Student: The target is a predicted SPP1 family phage head-tail adaptor from Oxalobacteraceae.

Target sequence: MTMNHRFTLLQPNTARDAAGQRERGFELVGERWGDVLFQTGAETMRANTEVVIKRCSIRANYDPAVNESWRARYLGVEYEIKSAVPDSKDRRKMFLVCESVK

Starting minibinder: HNEDDEEIAAVKAQLAPILQRMADLWDAINNPEPPAPPPPAPPAAEKARKLLERLWGQFNKLMDKLDELLERKAKAQ

Modelled complex:
């Protein structure tokens, strides 16, 4: 609803070297607005315990190019996108199911 | 390994409604309807937070299963 968290999308490199092989790694696509949900940020009952949460859900505007080969970056942490799920209540939105890269 | 792909798809399908319910509860806790007075802190908000915690538990179990299935599929190839 508020969509006031900025995060960055990255896609696998599409460029190829002189031998025609795809370059490794990821390239910056751009910033997007969304809602980034963490378990720690959503639960006050755990306020006295600091927990590093490896997973989050990002609700963002629907973008059919985004898929499970892409990554997201938020507050300096890079996440694999484990699943990209359309929002059934608002088809203009999607959920990115994220897990931090180690 | 078509069975692995079917299992992965089934886990992803179970995640979809959980994500939607979590987002709805998070919105309700943090953005209450404007004409309502600020909610009294304990009973309704506490129930919503407990349900959200339970949904996070379900989310984490499904993600653990998804990670296991993806690793099994990668190893089998």
């Amino acid at each position: 609803m508020t969509m006031n968290h900025r995060f960055t999308l990255l896609q696998p490199n599409t460029a190829r070297d002189a031998a025609g092989q795809r370059e490794r790694g990821f390239e910056l696509v751009g910033e997007r607005w969304g809602d980034v949900l963490f378990q720690t940020g959503a639960e006050t009952m755990r306020a006295n315990t600091e927990v590093v949460i490896k997973r989050c859900s990002i609700r963002a505007n629907y973008d059919p190019a985004v898929n499970e080969s892409w990554r997201a970056r938020y507050l300096g942490v890079e996440y694999e996108i484990k699943s990209a799920v359309p929002d059934s209540k608002d088809r203009r939105k999607m959920f990115l199911v994220c897990e931090s890269v180690k | 390994h078509n069975e692995d792909d079917e299992e992965i798809a089934a886990v992803k399908a179970q995640l979809a409604p959980i994500l939607q319910r979590m987002a709805d509860l998070w919105d309700a806790i943090n953005n209450p309807e404007p004409p309502a007075p600020p909610p009294p802190a304990p009973p309704a908000a506490e129930k919503a937070r407990k349900l959200l915690e339970r949904l996070w538990g379900q989310f984490n179990k499904l993600m653990d299963k998804l990670d296991e299935l993806l690793e099994r599929k990668a190893k089998a190839q």

Tutor: All structures and outcomes here come from computation, not measurement, and real binding may differ.

Student: Binder Asn60 hydrogen-bonds to target Gln39 and Arg55, and binder Asp67 forms salt bridges with target Arg55 and Lys82. Does p.Asn60Tyr+p.Asp67Ala leave binding intact?

Tutor: No, predicted binding is severely impaired, with no reliable pose. Tyrosine's bulk or the lost charge could be responsible. The starting design remains our template, the best so far.

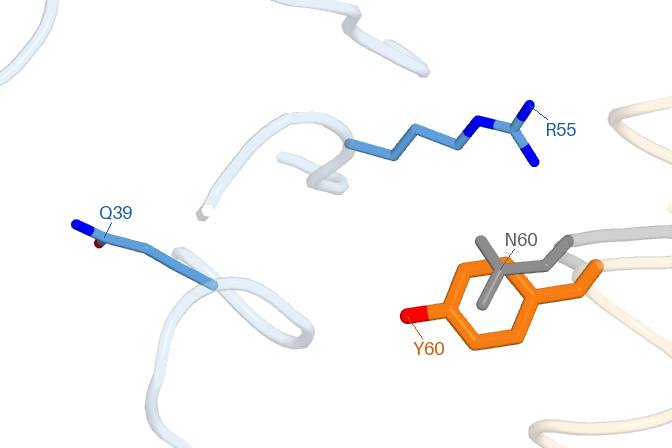
p.Asn60Tyr beside target Gln39 and Arg55, with the old side chain gray, the new one orange and target residues blue. The close-ups each come from a single predicted structure, whose polar contacts are dashed; only those that persist from model to model count as bonds in the text.

Student: Binder Ala23 rests against target Phe95. Is p.Ala23Glu+p.Asp67Asn, also altering those salt bridges, a better binder?

Tutor: No, it is predicted to be far poorer and cannot be placed confidently. Burying a charge beside a ring may be costly, but neither substitution is isolated.

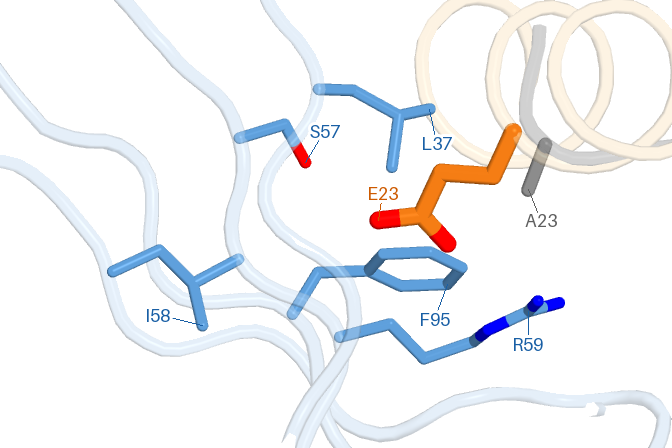
p.Ala23Glu laid onto the earlier pose, near target Leu37, Arg59 and Phe95.

Student: Binder Lys12 pairs with target Glu68 and touches Ser83. True or false: p.Lys12Gln strengthens binding.

Tutor: False; computed binding is essentially unchanged. Glutamine hydrogen-bonds to target Ser83, perhaps offsetting the lost salt bridge. The template stays.

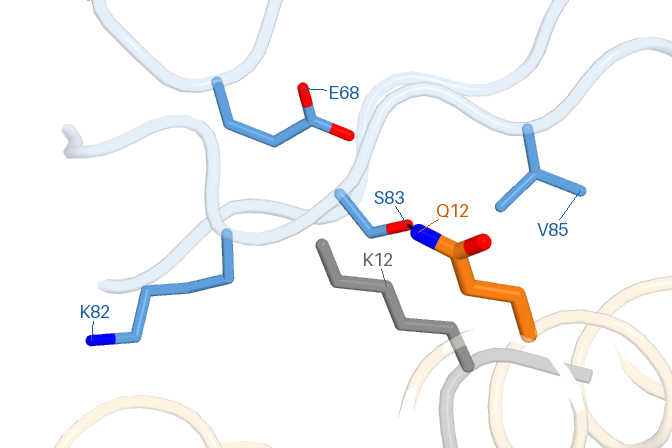
p.Lys12Gln near target Glu68 and Ser83.

Student: Binder Lys50 has no lasting target contact, while Asp64 pairs with target Arg55. Does p.Lys50Tyr+p.Asp64Gln bind more tightly?

Tutor: No; predicted binding is much weaker, with no dependable pose. Neutralizing a partner of that arginine is a plausible cause, though the tyrosine may contribute.

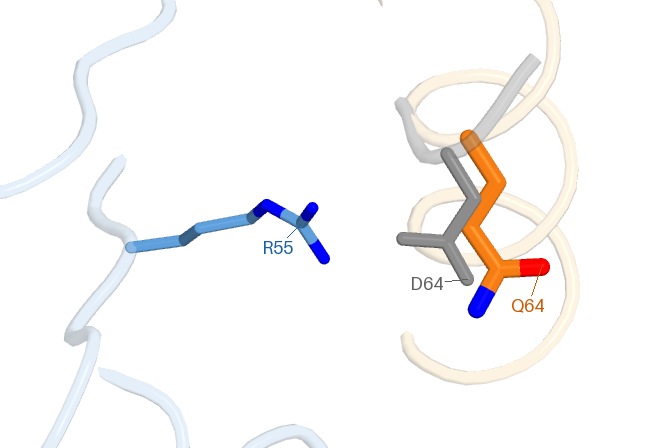
p.Asp64Gln beside target Arg55.

Student: Binder Trp56 lies against target Leu37, Phe38 and Gln39, and Ala23 against Phe95. Is binding preserved, improved or reduced following p.Ala23Ile+p.Trp56Phe?

Tutor: Greatly reduced in the prediction, which finds no convincing arrangement. Branched isoleucine may fit poorly, but this pair cannot settle that.

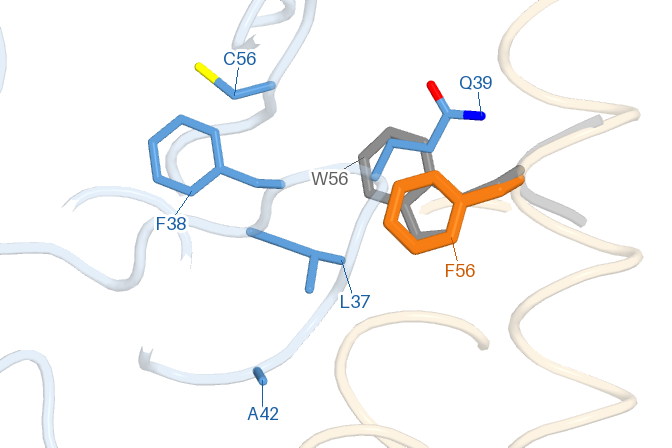
p.Trp56Phe near target Leu37, Phe38 and Gln39.

Student: Does p.Ala23Tyr alone, at that same contact with target Phe95, leave binding intact?

Tutor: Yes, and it improves predicted binding. Tyrosine packs against target Asp35, Leu37, Ser57, Arg59 and Phe95, hydrogen-bonding to Ser57 and nearby backbone. It apparently fills room that alanine leaves empty. This candidate becomes the template.

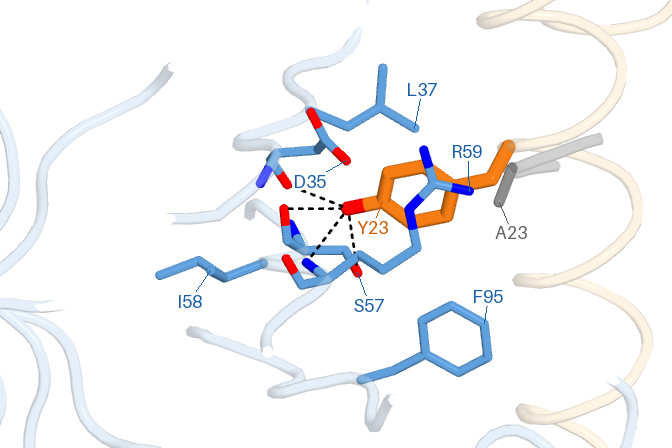
p.Ala23Tyr among target Asp35, Leu37, Ser57, Arg59 and Phe95.

Student: Binder Leu66 only grazes target Lys82. Is p.Leu66Arg a better binder than the new template?

Tutor: No, it is predicted to be far poorer. Arginine hydrogen-bonds to that lysine's backbone but brings two positive charges together, which probably outweighs the gain. Binder Asp24 also loses its salt bridge to target Lys89.

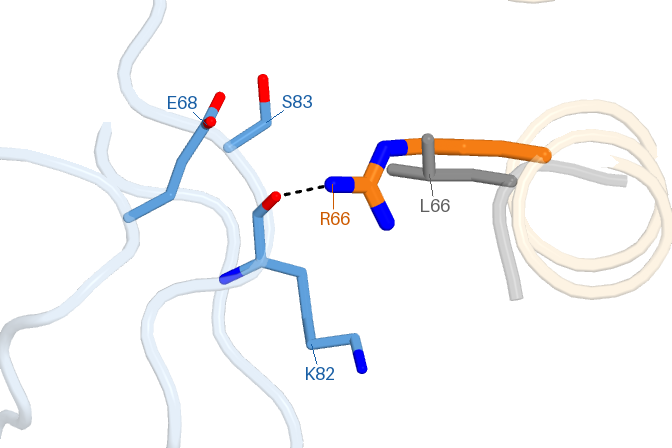
p.Leu66Arg near target Glu68, Lys82 and Ser83.

Student: Binder Phe59 sits against target Arg55 and Val97, and Asp67 pairs with Arg55 and Lys82. True or false: p.Phe59Met+p.Asp67Asn strengthens binding.

Tutor: False; modelled binding is about the same, so the template stays. Methionine scarcely reaches target Val97, while asparagine hydrogen-bonds to Lys82 and Glu99. Position 67 seems able to manage without a charge here, casting more suspicion on the earlier binder Glu23.

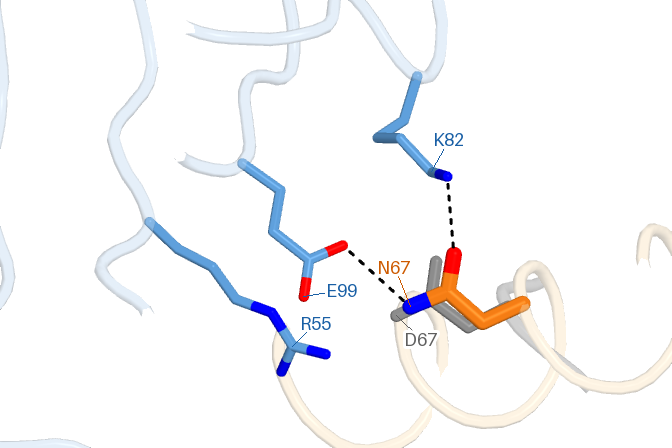
p.Asp67Asn near target Arg55, Lys82 and Glu99.

Student: Binder Leu66 and Asp67 both meet target Lys82. Does p.Leu66Lys+p.Asp67Glu bind more tightly?

Tutor: No; predicted binding is much weaker. Lysine bonds to target Lys82's backbone, and glutamate pairs with its side chain but not with Arg55. As with arginine, positive charge at 66 is the suspect.

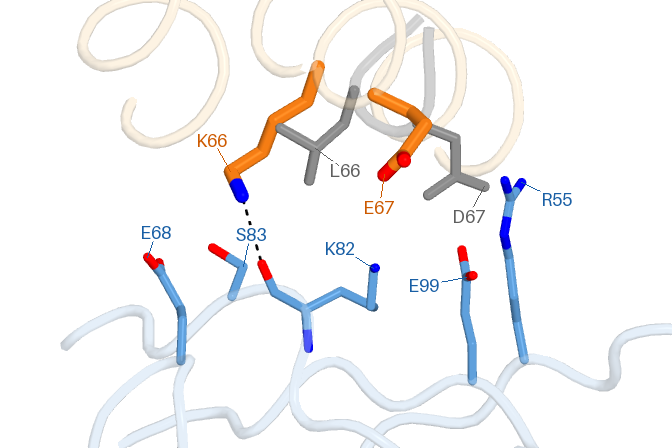
p.Leu66Lys+p.Asp67Glu near target Arg55, Lys82 and Glu99.

Student: Binder Lys12 meets target Glu68 and Ser83, and Trp56 covers target residues 37 to 39. What happens to binding following p.Lys12Phe+p.Trp56Gln?

Tutor: It is sharply reduced in the prediction. Phenylalanine touches target Ser83 without a salt bridge, while glutamine bonds to Phe38's backbone and touches Gln39 but loses Leu37. Since losing that bridge was tolerated before, the missing ring at 56 seems the likelier cause.

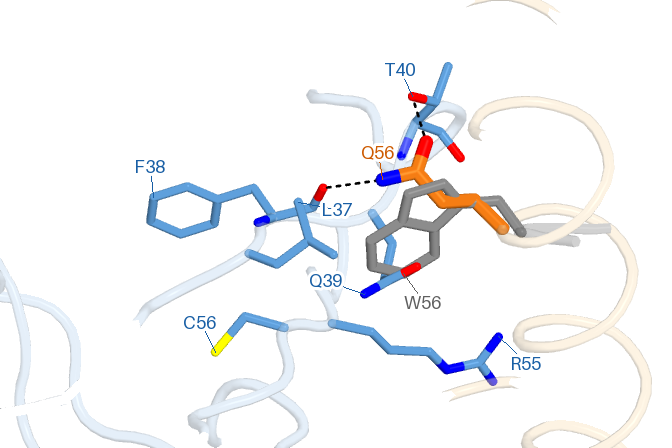
p.Trp56Gln near target Leu37, Phe38 and Gln39.

Student: Binder Ala16 just brushes target Val85 and Phe95, and Asp67 bridges Arg55 and Lys82. Does p.Ala16Val+p.Asp67Glu leave binding intact?

Tutor: Yes, and computed binding improves, making this the template. Valine packs against target Val85, while glutamate pairs with Lys54 and Arg55, despite lying against negatively charged Glu99. Extra hydrophobic contact, longer reach or both could explain it.

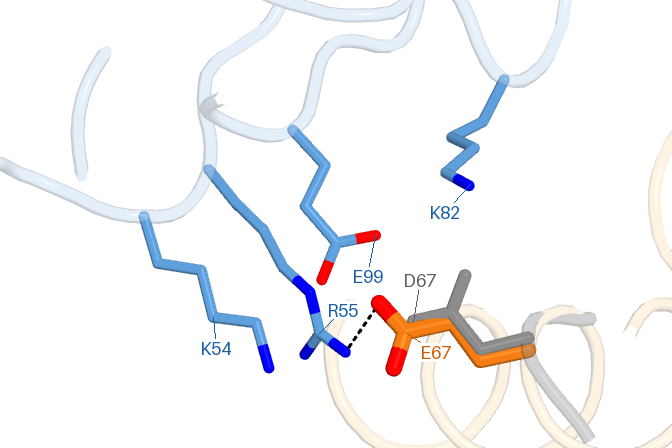
p.Asp67Glu among target Lys54, Arg55, Lys82 and Glu99.

Student: Binder Lys12 still pairs with target Glu68, and Leu19 touches target Phe95. Is p.Lys12Glu+p.Leu19Ile a better binder?

Tutor: No, they are predicted to be on par, so the template stays. Glutamate hydrogen-bonds to target Ser83 and touches Val85, while isoleucine keeps the Phe95 contact. Even reversing the charge at 12 appears tolerable.

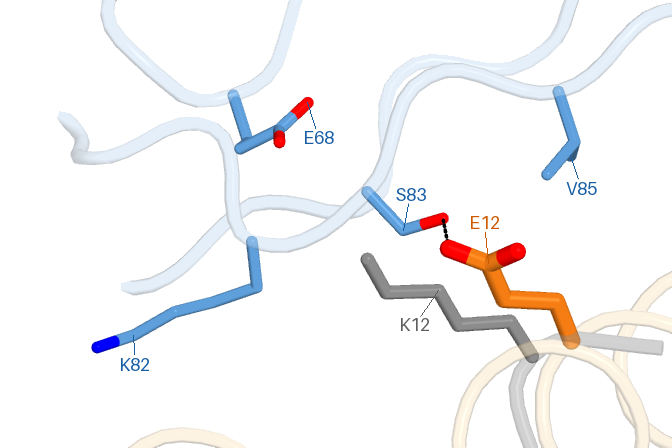
p.Lys12Glu near target Glu68, Ser83 and Val85.

Student: Binder Tyr23 spans target Asp35, Leu37, Ser57, Arg59 and Phe95, and Phe59 meets Arg55 and Val97. True or false: p.Tyr23Val+p.Phe59Trp strengthens binding.

Tutor: False; predicted binding gets much weaker. Valine touches target Met1, Leu37 and Arg59 but loses tyrosine's hydrogen bonds and Phe95 contact. Tryptophan adds contacts with target Cys56 and Ser57. Losing the ring at 23 probably hurts, though crowding at 59 remains possible.

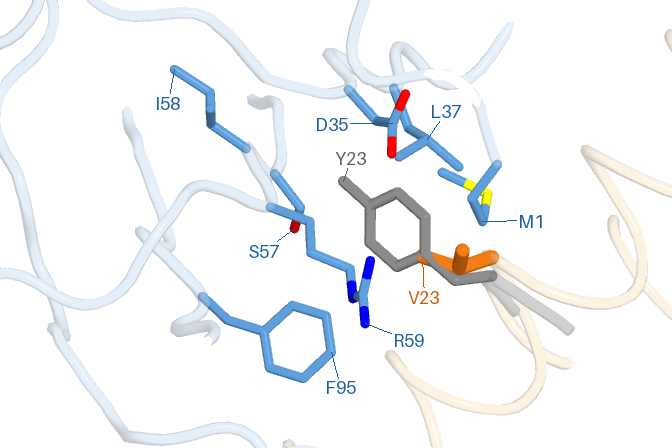
p.Tyr23Val near target Met1, Leu37, Arg59 and Phe95.

Student: Binder Leu19 touches target Phe95, and Trp56 touches Leu37, Phe38 and Gln39. Does p.Leu19Val+p.Trp56Phe bind more tightly?

Tutor: No, modelled binding is essentially unchanged, and the template stays. Both replacements keep those contacts. A smaller ring seems sufficient at 56, which points to binder Ile23 in the earlier pairing.

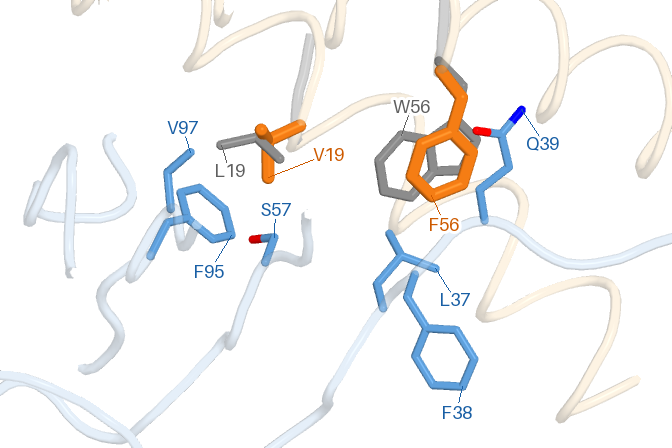
p.Leu19Val+p.Trp56Phe near target Leu37, Phe38, Gln39 and Phe95.

Student: Binder Met63 lies against target Arg55, Lys82 and Val97, and Asp64 pairs with Arg55. Is binding preserved, improved or reduced following p.Met63Tyr+p.Asp64Tyr?

Tutor: Reduced, by prediction. Binder Tyr63 keeps those contacts and hydrogen-bonds to target Glu99, but Tyr64 offers Arg55 only a hydrogen bond. The lost salt bridge or the added bulk may be responsible.

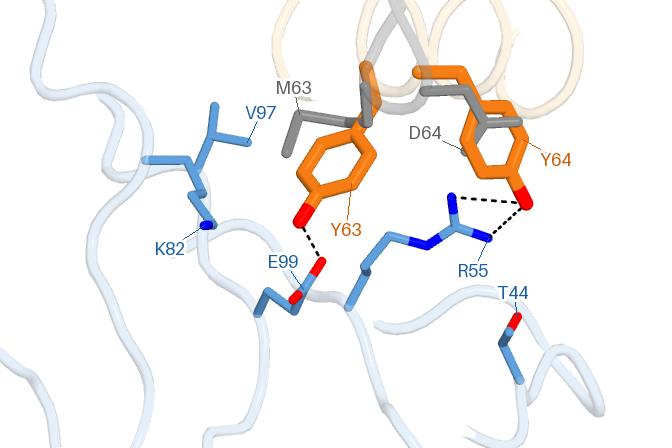
p.Met63Tyr+p.Asp64Tyr near target Arg55, Lys82, Val97 and Glu99.

Student: Binder Trp26 touches target His5, Asp35 and Leu37, and Asn60 bonds to Gln39 and Arg55. Does p.Trp26Glu+p.Asn60Gly leave binding intact?

Tutor: Yes, predicted binding is essentially untouched, and the template stays. Glutamate retains only target Leu37, and glycine hardly meets Arg55. The contacts don't explain why such losses cost so little.

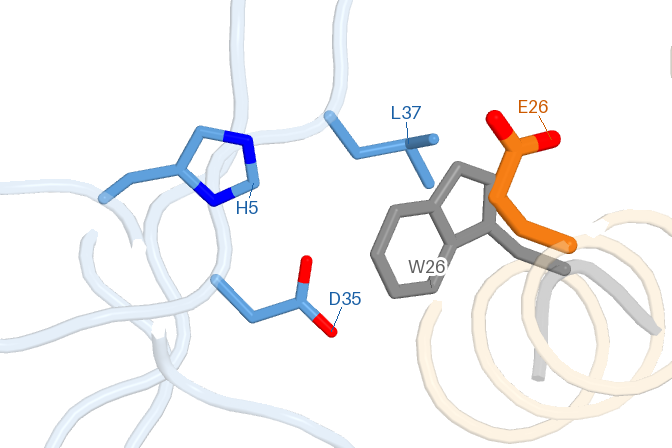
p.Trp26Glu near target His5, Asp35 and Leu37.

Student: Binder Leu19 touches target Phe95, and Tyr23 packs and hydrogen-bonds around target Ser57. Is p.Leu19Ile+p.Tyr23Trp a better binder?

Tutor: Yes, it is predicted to be better and becomes the template. Isoleucine now touches target Ser57. Tryptophan gives up tyrosine's backbone bonds but keeps its packing partners and the Ser57 hydrogen bond, adding target Val36 and Ile58. The broader ring plausibly helps, although neither substitution is isolated.

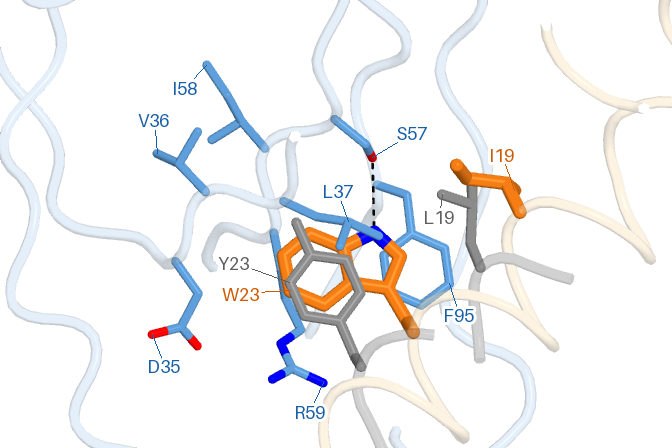
p.Leu19Ile+p.Tyr23Trp near target Asp35, Val36, Leu37, Ser57, Ile58, Arg59 and Phe95.

Student: Which design is best overall?

Tutor: That one, carrying p.Ala16Val+p.Leu19Ile+p.Ala23Trp+p.Asp67Glu. It has a confidently modelled interface and is predicted to bind far better than the start.

Its sequence: HNEDDEEIAAVKAQLVPIIQRMWDLWDAINNPEPPAPPPPAPPAAEKARKLLERLWGQFNKLMDKLEELLERKAKAQ

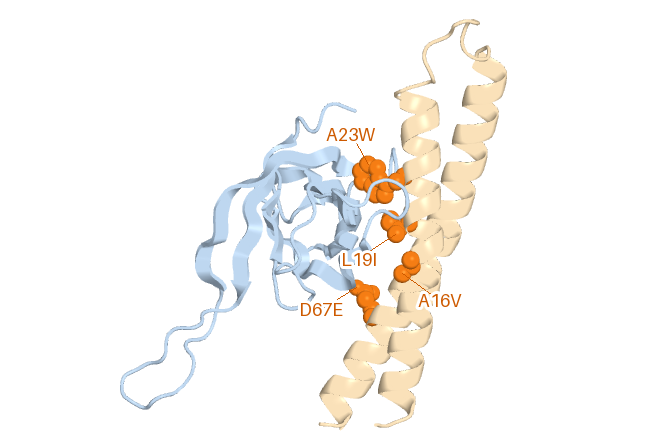
The final complex, with the target pale blue, the binder pale orange and side chains differing from the start as orange spheres.

Student: What does this target want from a binder?

Tutor: On the binder's first helix, the predictions favor a large aromatic at 23, lying across the target strands near Leu37, Ser57 and Phe95. That is the clearest gain, with modest hydrophobic side chains at 16 and 19 alongside.

On the second helix, they favor a ring at 56 over target residues 37 to 39, hydrophobic side chains at 59 and 63 near Val97, and acids at 64 and 67 facing Arg55. Binder positions 12, 26 and 60 look more forgiving.

They argue against positive charge at 66, beside target Lys82. With less certainty, because these came in pairs, they also disfavor glutamate, isoleucine or valine at 23, glutamine at 56, and losing the acid at 64.